Scientist: The target is a nuclear transport factor 2 family protein from Rhodococcus.

Target sequence: MATTEARNFVDTFIDFWAAPSSARLTEILHDDVVLIQPLSRRLDGIRSARCEFDGLWGWIPDLRAEVVRWHGDAEVVFIELRLHANWGGQRIEWPCVDRLLLRDGKAVERHAFFDPLPLVSTLLRHPSVWRSWWRSGGSRPWRYGHTSPNAVTRSVRGTAS

Starting minibinder: MSLLYKILYKKFKKELKEIAKKANSEDDFYKAKYKLVKKYKGVFISSEEAYAIYDKVKKEQKS

Computed backbone of the complex, before any changes:
């Protein structure tokens, strides 16, 4: 019984990644979902999730995740993923594990575990990825990670520069 | 920025306001917005701006 709910969730997760869009995120995530992942601040709620994934697909339109294997029950599912994309004409792949805490068949928390160093090294080796990033404009990942709990005024400029 | 872009941007924003007025939930608004993005290919309105429009419209509808 417990594994039936996990299997149903994973089937939906696979279907989501077959034709992903930020509009479809509510098929797998609750409105109050928490996302925790490398290279980003904690994201609270479906709005933050949608903004994040819109930014990622704006930058890397063919970013996809393939499910390799999974284990879980009605409360928690661990999904081993192979993320892949084409950056600057080069296919990149990296492994990731998602830990998803479930309630009523949808995730209330997604914690992604992956080594960020291969992604950083790919960016450094491929200037065309930087040009694509600049051309996408306001979809820059570092801007989305700038929302601070401290609410510090960001625009105080030294007049002497 | 071309004059055509500015005209389309204002039209896109106006349609977002109309969708926000009619939406029964935030999810319904966002899904309708996503369809509208396809109609206005080449005109950019961020998800943050879209949600700000939604919040303002719903705040005005609540007394």
């Amino acid at each position: 019984m417990a594994t039936t709910e996990a299997r149903n969730f994973v089937d939906t997760f696979i279907d989501f990644w077959a034709a992903p869009s930020s509009a479809r995120l509510t098929e797998i995530l609750h409105d109050d979902v928490v996302l925790i992942q490398p290279l980003s601040r904690r994201l609270d709620g479906i709005r933050s999730a949608r903004c994040e994934f819109d930014g990622l697909w704006g930058w890397i339109p063919d970013l996809r995740a393939e499910v390799v294997r999974w284990h879980g029950d009605a409360e928690v599912v661990f999904i081993e993923l192979r993320l892949h994309a084409n950056w600057g004409g080069q296919r990149i792949e990296w492994p990731c594990v998602d830990r998803l805490l479930l309630r009523d068949g949808k995730a209330v928390e997604r914690h992604a575990f992956f080594d960020p160093l291969p992604l950083v090294s790919t960016l450094l080796r491929h200037p065309s990825v930087w040009r694509s990033w600049w051309r996408s404009g306001g979809s820059r990942p570092w801007r989305y990670g700038h929302t601070s709990p401290n609410a510090v005024t960001r625009s105080v400029r030294g007049t002497a520069s | 920025m071309s004059l055509l872009y500015k005209i389309l941007y204002k039209k896109f924003k106006k349609e977002l306001k109309e969708i926000a007025k009619k939406a029964n939930s935030e999810d319904d608004f966002y899904k309708a917005k996503y369809k509208l993005v396809k109609k206005y290919k080449g005109v950019f309105i961020s998800s943050e701006e879209a949600y700000a429009i939604y919040d303002k419209v719903k705040k005005e509808q609540k007394s």

Every structure and binding effect here is computed, not measured.

What does the binder edit E48→F do? That glutamate, on helix 3, rests against the target's C51.

Colleague: The mutant ranks worse, and the prediction cannot place it reliably on the target. A rigid aromatic ring may fit poorly where a flexible, charged side chain sat. The starting sequence remains the working design.

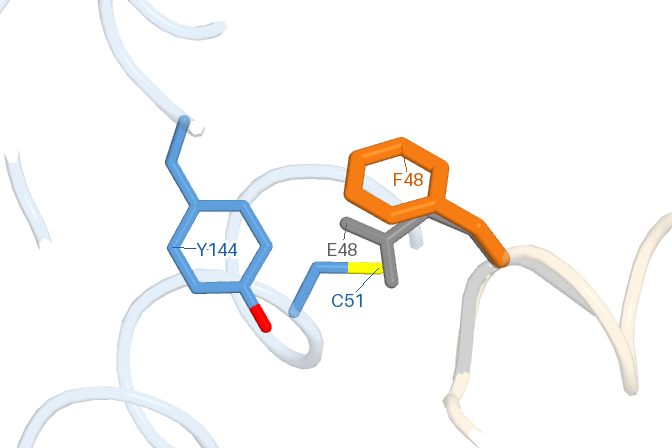
E48→F overlaid on the earlier pose near target C51 and Y144, with the old side chain gray, the new one orange and target residues blue. The close-ups each come from a single predicted structure, whose polar contacts are dashed; the discussion ignores those that don't recur across predictions.

Scientist: Also on helix 3, the binder's Y51 lies against target R47 and C51. How does Y51→I fare?

Colleague: It is predicted to impair binding, and no dependable pose emerges. Isoleucine is hydrophobic but short and branched, so it probably cannot cover both residues as a flat ring does.

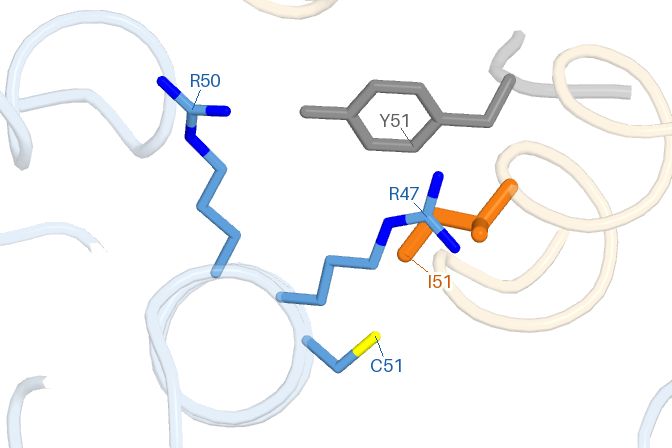
Y51→I with target R47, R50 and C51.

Scientist: On helix 2, the binder's K31 only grazes target A23, T26 and R50. What about K31→T?

Colleague: That ranks worse, with the binder's position left uncertain. Such light contacts don't explain the result. Threonine is less comfortable in a helix than lysine, which might contribute.

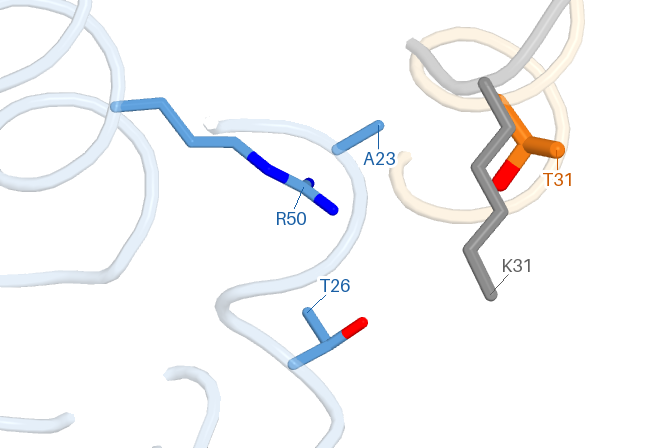
K31→T overlaid on the earlier pose beside target A23, T26 and R50.

Scientist: The binder's D27, on the same helix, touches and hydrogen-bonds to target T26 and forms a salt bridge with R50. What happens with D27→L?

Colleague: Predicted binding is impaired, and the complex has no trustworthy arrangement. Leucine is close to aspartate in shape but can neither accept a hydrogen bond with its side chain nor pair with arginine, so the missing carboxylate is the likely cause.

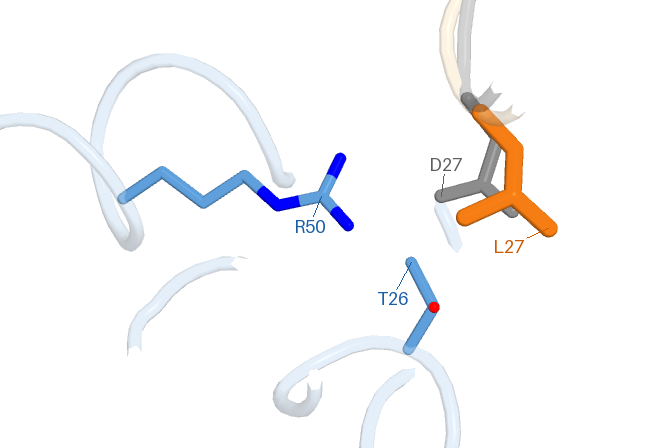
D27→L overlaid on the earlier pose with target T26 and R50.

Scientist: Next door, the binder's E26 leans on target R47 and makes a salt bridge to it. And E26→W?

Colleague: This mutant ranks worse, without a well-defined pose. Tryptophan can stack against arginine in principle, but here that apparently does not make up for the lost charge pair.

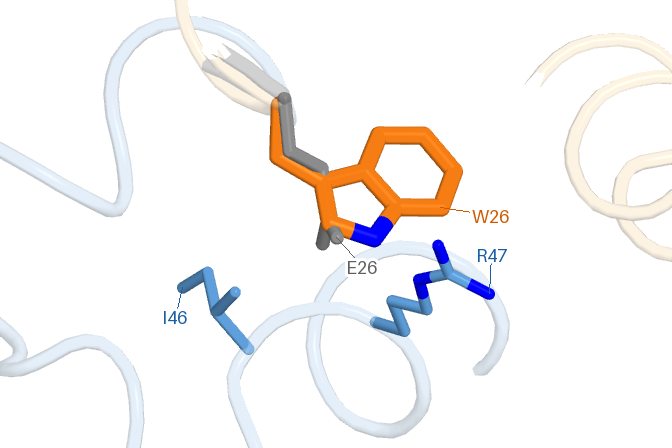
E26→W overlaid on the earlier pose near target I46 and R47.

Scientist: Farther along helix 2, the binder's Y34 covers target S21 and A23. How does Y34→R turn out?

Colleague: The edit is predicted to impair binding, and the docking is unresolved. One possibility is that an added positive charge is unwelcome on a surface already rich in arginine, with the target's R24 nearby.

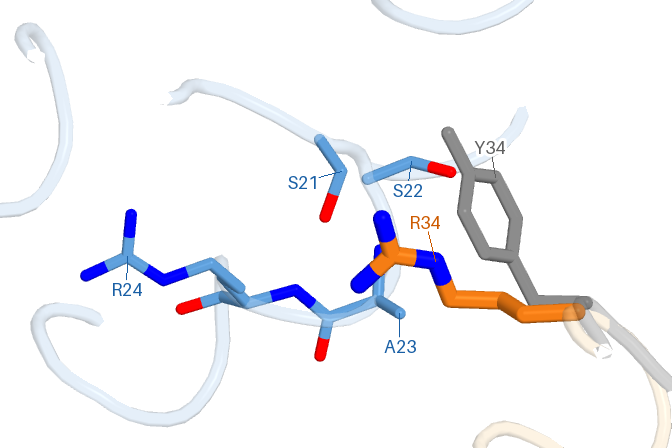
Y34→R overlaid on the earlier pose beside target S21, S22, A23 and R24.

Scientist: The binder's Y54, on helix 3, just brushes target R47. What does Y54→L give?

Colleague: A mutant that ranks worse and cannot be positioned with confidence. So faint a contact says little about why. The ring may help support the binder's own fold, but that is a guess.

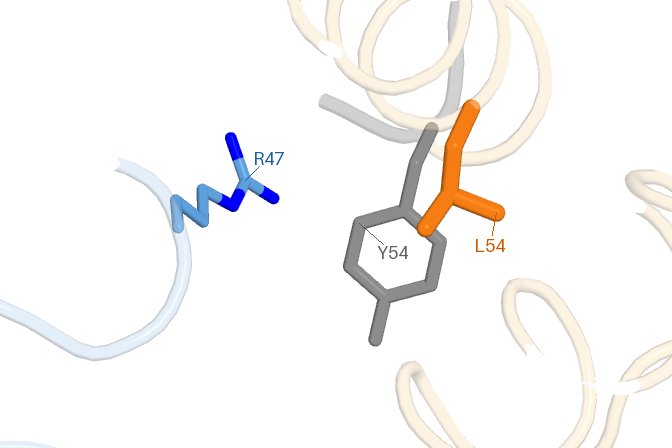
Y54→L with target R47.

Scientist: The binder's S47, in helix 3, sits against target C51 and hydrogen-bonds to D54. What comes of S47→A?

Colleague: It ranks far better and becomes the working design. The pose shifts, and the alanine nestles against both C51 and D54, with its backbone hydrogen-bonding to D54. The serine hydroxyl is evidently dispensable. Alanine favors helices and presents a small nonpolar face, which may let the two surfaces settle together more snugly.

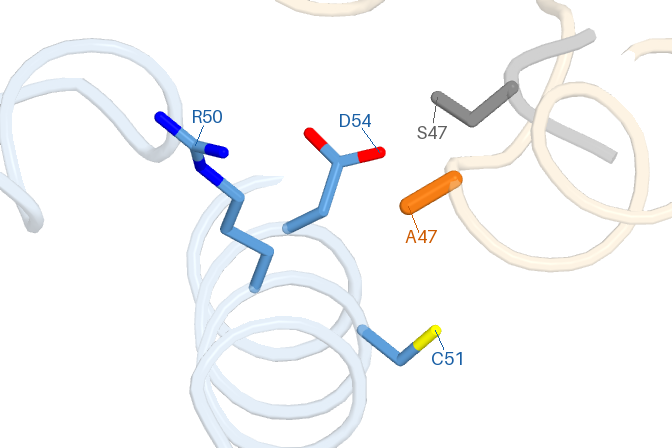
S47→A with target R50, C51 and D54.

Scientist: With A47 in place, the binder's Y34 still lies over target S21 and A23. What about Y34→D?

Colleague: The ranking is about the same, so the working design keeps its tyrosine. The binder shifts, and the aspartate touches A23 but no longer S21. The ring therefore seems optional. Charge could explain why aspartate is tolerated and arginine is not, although those edits sit in different backgrounds.

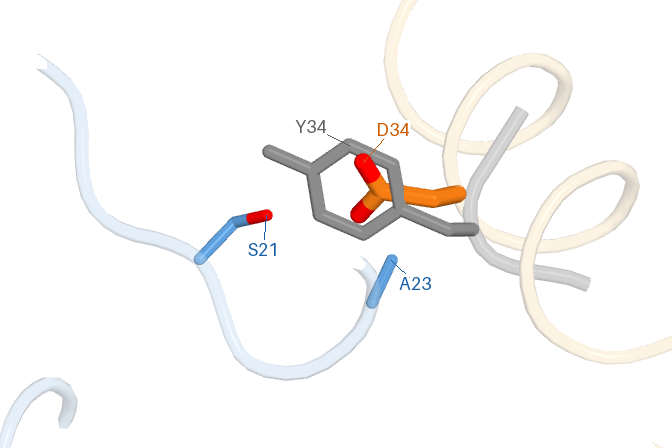
Y34→D with target S21 and A23.

Scientist: The binder's F44 is in a loop and has no consistent contact with the target. Does F44→K matter?

Colleague: It is predicted to improve binding, and K44 joins A47 in the working design. The pose moves, yet the lysine makes no lasting contact either, so the contacts don't account for the gain. A polar side chain may simply suit this loop better.

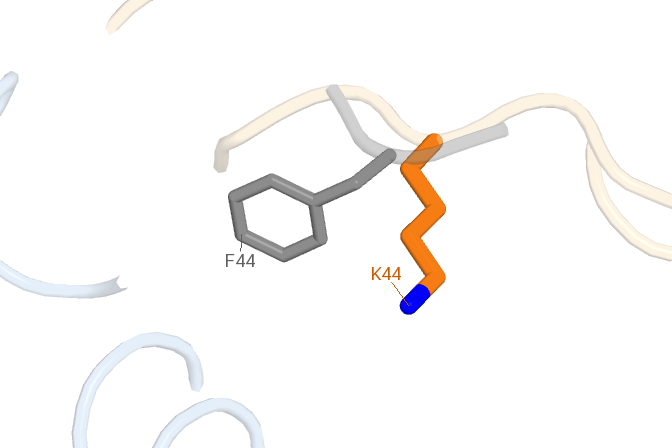
F44→K, with no target residue close enough to be drawn.

Scientist: In this design the binder's D27 keeps its salt bridge to target R50. How does D27→Q do?

Colleague: It ranks far worse, and the prediction no longer settles on a pose. Glutamine can hydrogen-bond, but it is longer and neutral. Taken with the leucine result, that suggests R50 needs a negative partner here, and polarity alone is not enough.

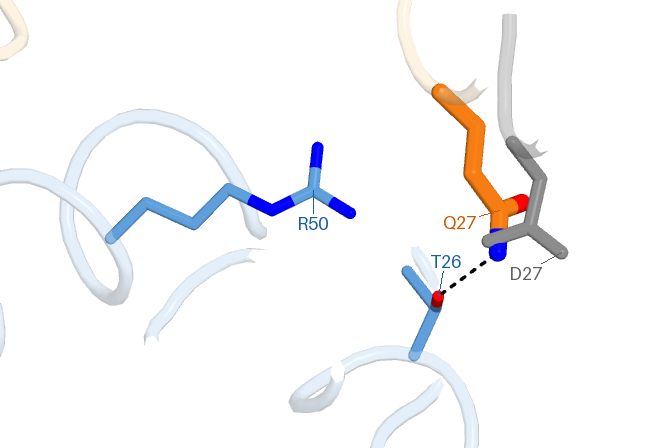
D27→Q with target T26 and R50.

Scientist: The binder's Y30, on helix 2, hydrogen-bonds to target S22 and lies across S22, A23 and R50. What is the effect of Y30→M?

Colleague: Predicted binding is greatly impaired. The pose shifts and methionine touches only R50, giving up S22 and A23. The binder's Y51 gains a hydrogen bond to R50, which does not compensate. Tyrosine probably suits this spot because it supplies both a broad ring and a hydroxyl.

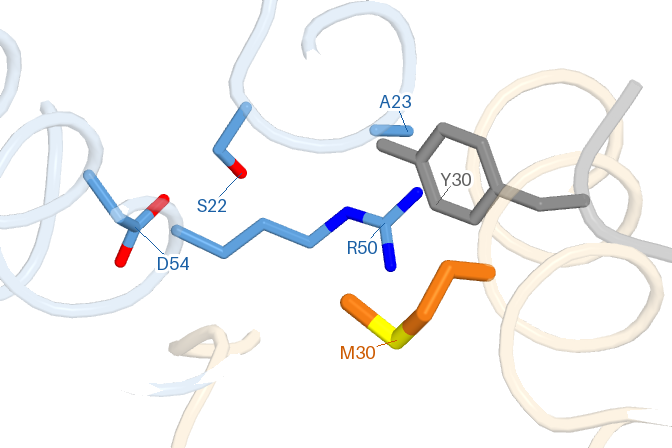
Y30→M with target S22, A23, R50 and D54.

Scientist: The binder's K33, also on helix 2, has no steady hold on the target. What about K33→R?

Colleague: This one ranks better, and R33 is carried forward alongside K44 and A47. The arginine forms a salt bridge with target D54, while the backbone hydrogen bond from binder A47 to D54 is lost. The charge is unchanged, so the benefit likely comes from arginine's longer reach and its flat guanidinium group, which pairs well with a carboxylate.

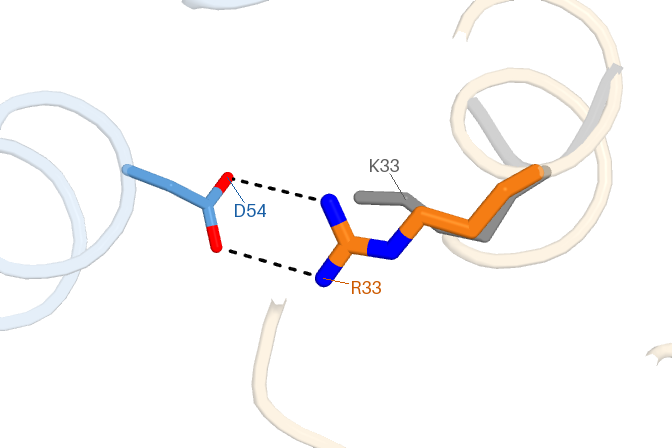
K33→R with target D54.

Scientist: On helix 3, the binder's D55 forms a salt bridge with target R47. How does D55→I fare?

Colleague: The mutant ranks far worse, and its placement becomes unreliable. Isoleucine removes the charge pair and puts a greasy group beside a charged one. Binder E26 is still available to R47, but one acid apparently does not suffice.

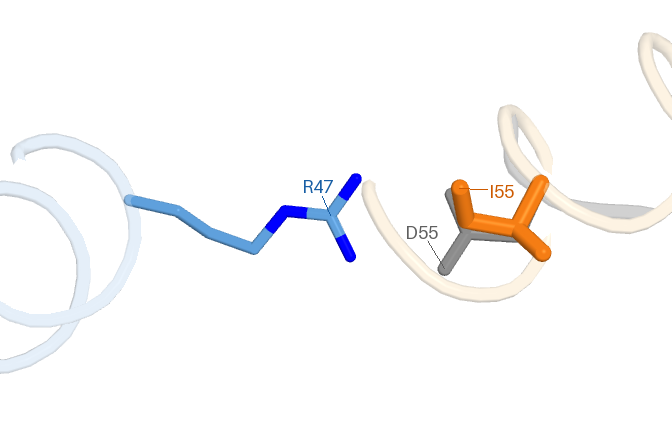
D55→I overlaid on the earlier pose with target R47.

Scientist: Now that R33 is present, the binder's D27 still pairs with target R50. What does D27→Q do in this background?

Colleague: Again it is predicted to impair binding severely, leaving no credible pose. The added salt bridge to target D54 does not seem to substitute for the one to R50.

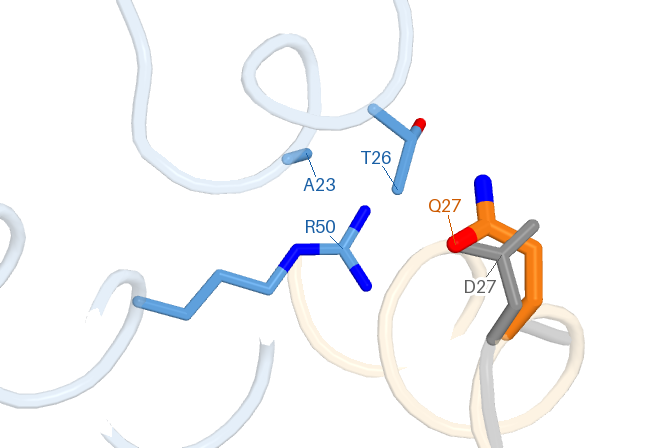
D27→Q overlaid on the earlier pose near target A23, T26 and R50.

Scientist: The binder's Y51 still rests on target R47 and C51. What happens with Y51→E?

Colleague: It ranks far worse, with no clear docking position. Glutamate might seem a natural match for arginine, but R47 already has two acidic partners in the binder's E26 and D55. A third could crowd like charges together, and it sacrifices the ring's broad surface.

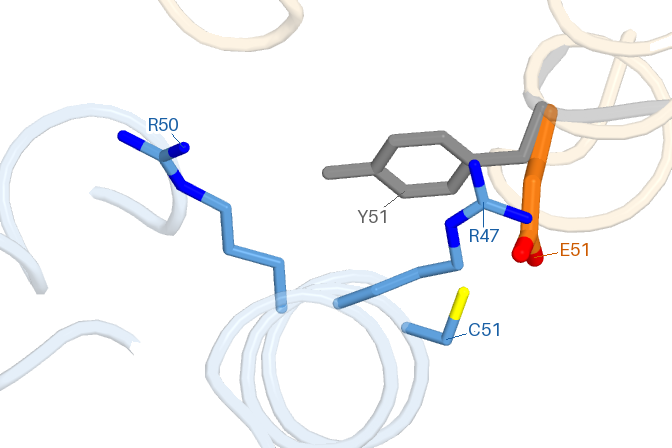
Y51→E with target R47, R50 and C51.

Scientist: And Y51→L, replacing the same contacts with target R47 and C51?

Colleague: Leucine is predicted to impair binding, though less drastically than glutamate. It keeps the contact with R47 but loses C51. With isoleucine, glutamate and leucine all falling short, the likely requirement is a side chain large and flat enough to span both. The working design stays as it is.

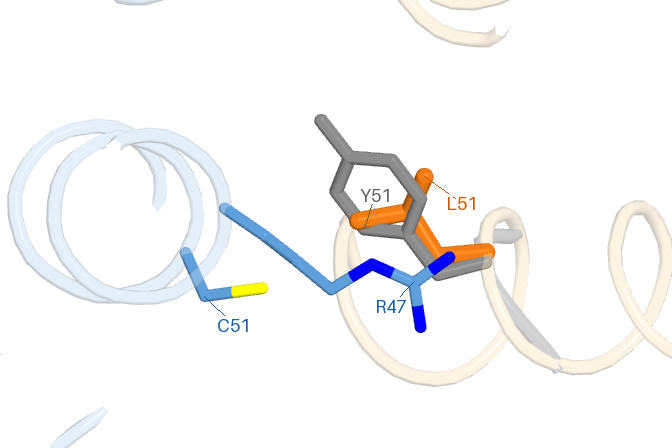
Y51→L with target R47 and C51, the old binder overlaid on the new pose.

Scientist: Which design comes out best overall?

Colleague: The one carrying K33→R/F44→K/S47→A. It ranks far better than the start, and its interface is predicted with confidence.

Final sequence: MSLLYKILYKKFKKELKEIAKKANSEDDFYKARYKLVKKYKGVKISAEEAYAIYDKVKKEQKS

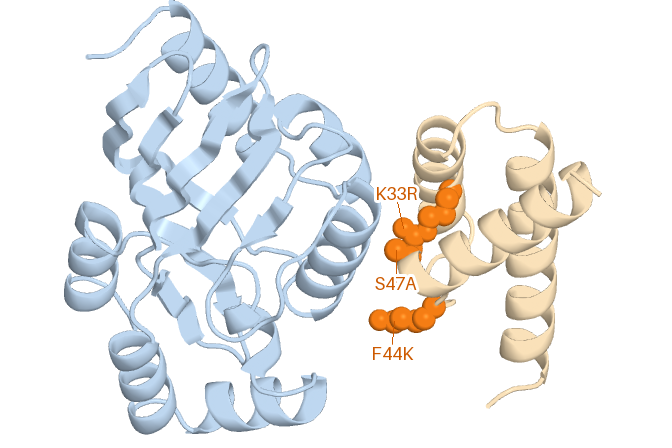
The whole final complex, with the target pale blue, the binder pale orange and the side chains that differ from the start as orange spheres.

Scientist: So what does this target want from a binder?

Colleague: The predictions favor matching its charges from helices 2 and 3. Binder E26 and D55 pair with target R47, D27 pairs with target R50, and an arginine at binder position 33 reaches target D54.

They also favor two binder tyrosines: Y30, which covers target S22, A23 and R50 and hydrogen-bonds to S22, and Y51, which spans target R47 and C51. At binder position 47, a small alanine against target C51 and D54 brings the largest predicted gain. Lysine is preferred to phenylalanine at loop position 44, for reasons the contacts leave open, while position 34 accepts tyrosine or aspartate.

The predictions argue against neutralizing those three acids or trading binder Y30 or Y51 for the non-aromatic residues tried. On the starting design, they also disfavor phenylalanine for binder E48, arginine for Y34, threonine for K31 and leucine for Y54. K31 ends up near the like-charged target R50 and Y54 hardly meets the target, so a poor-looking or light contact is no guarantee that a residue can be replaced freely.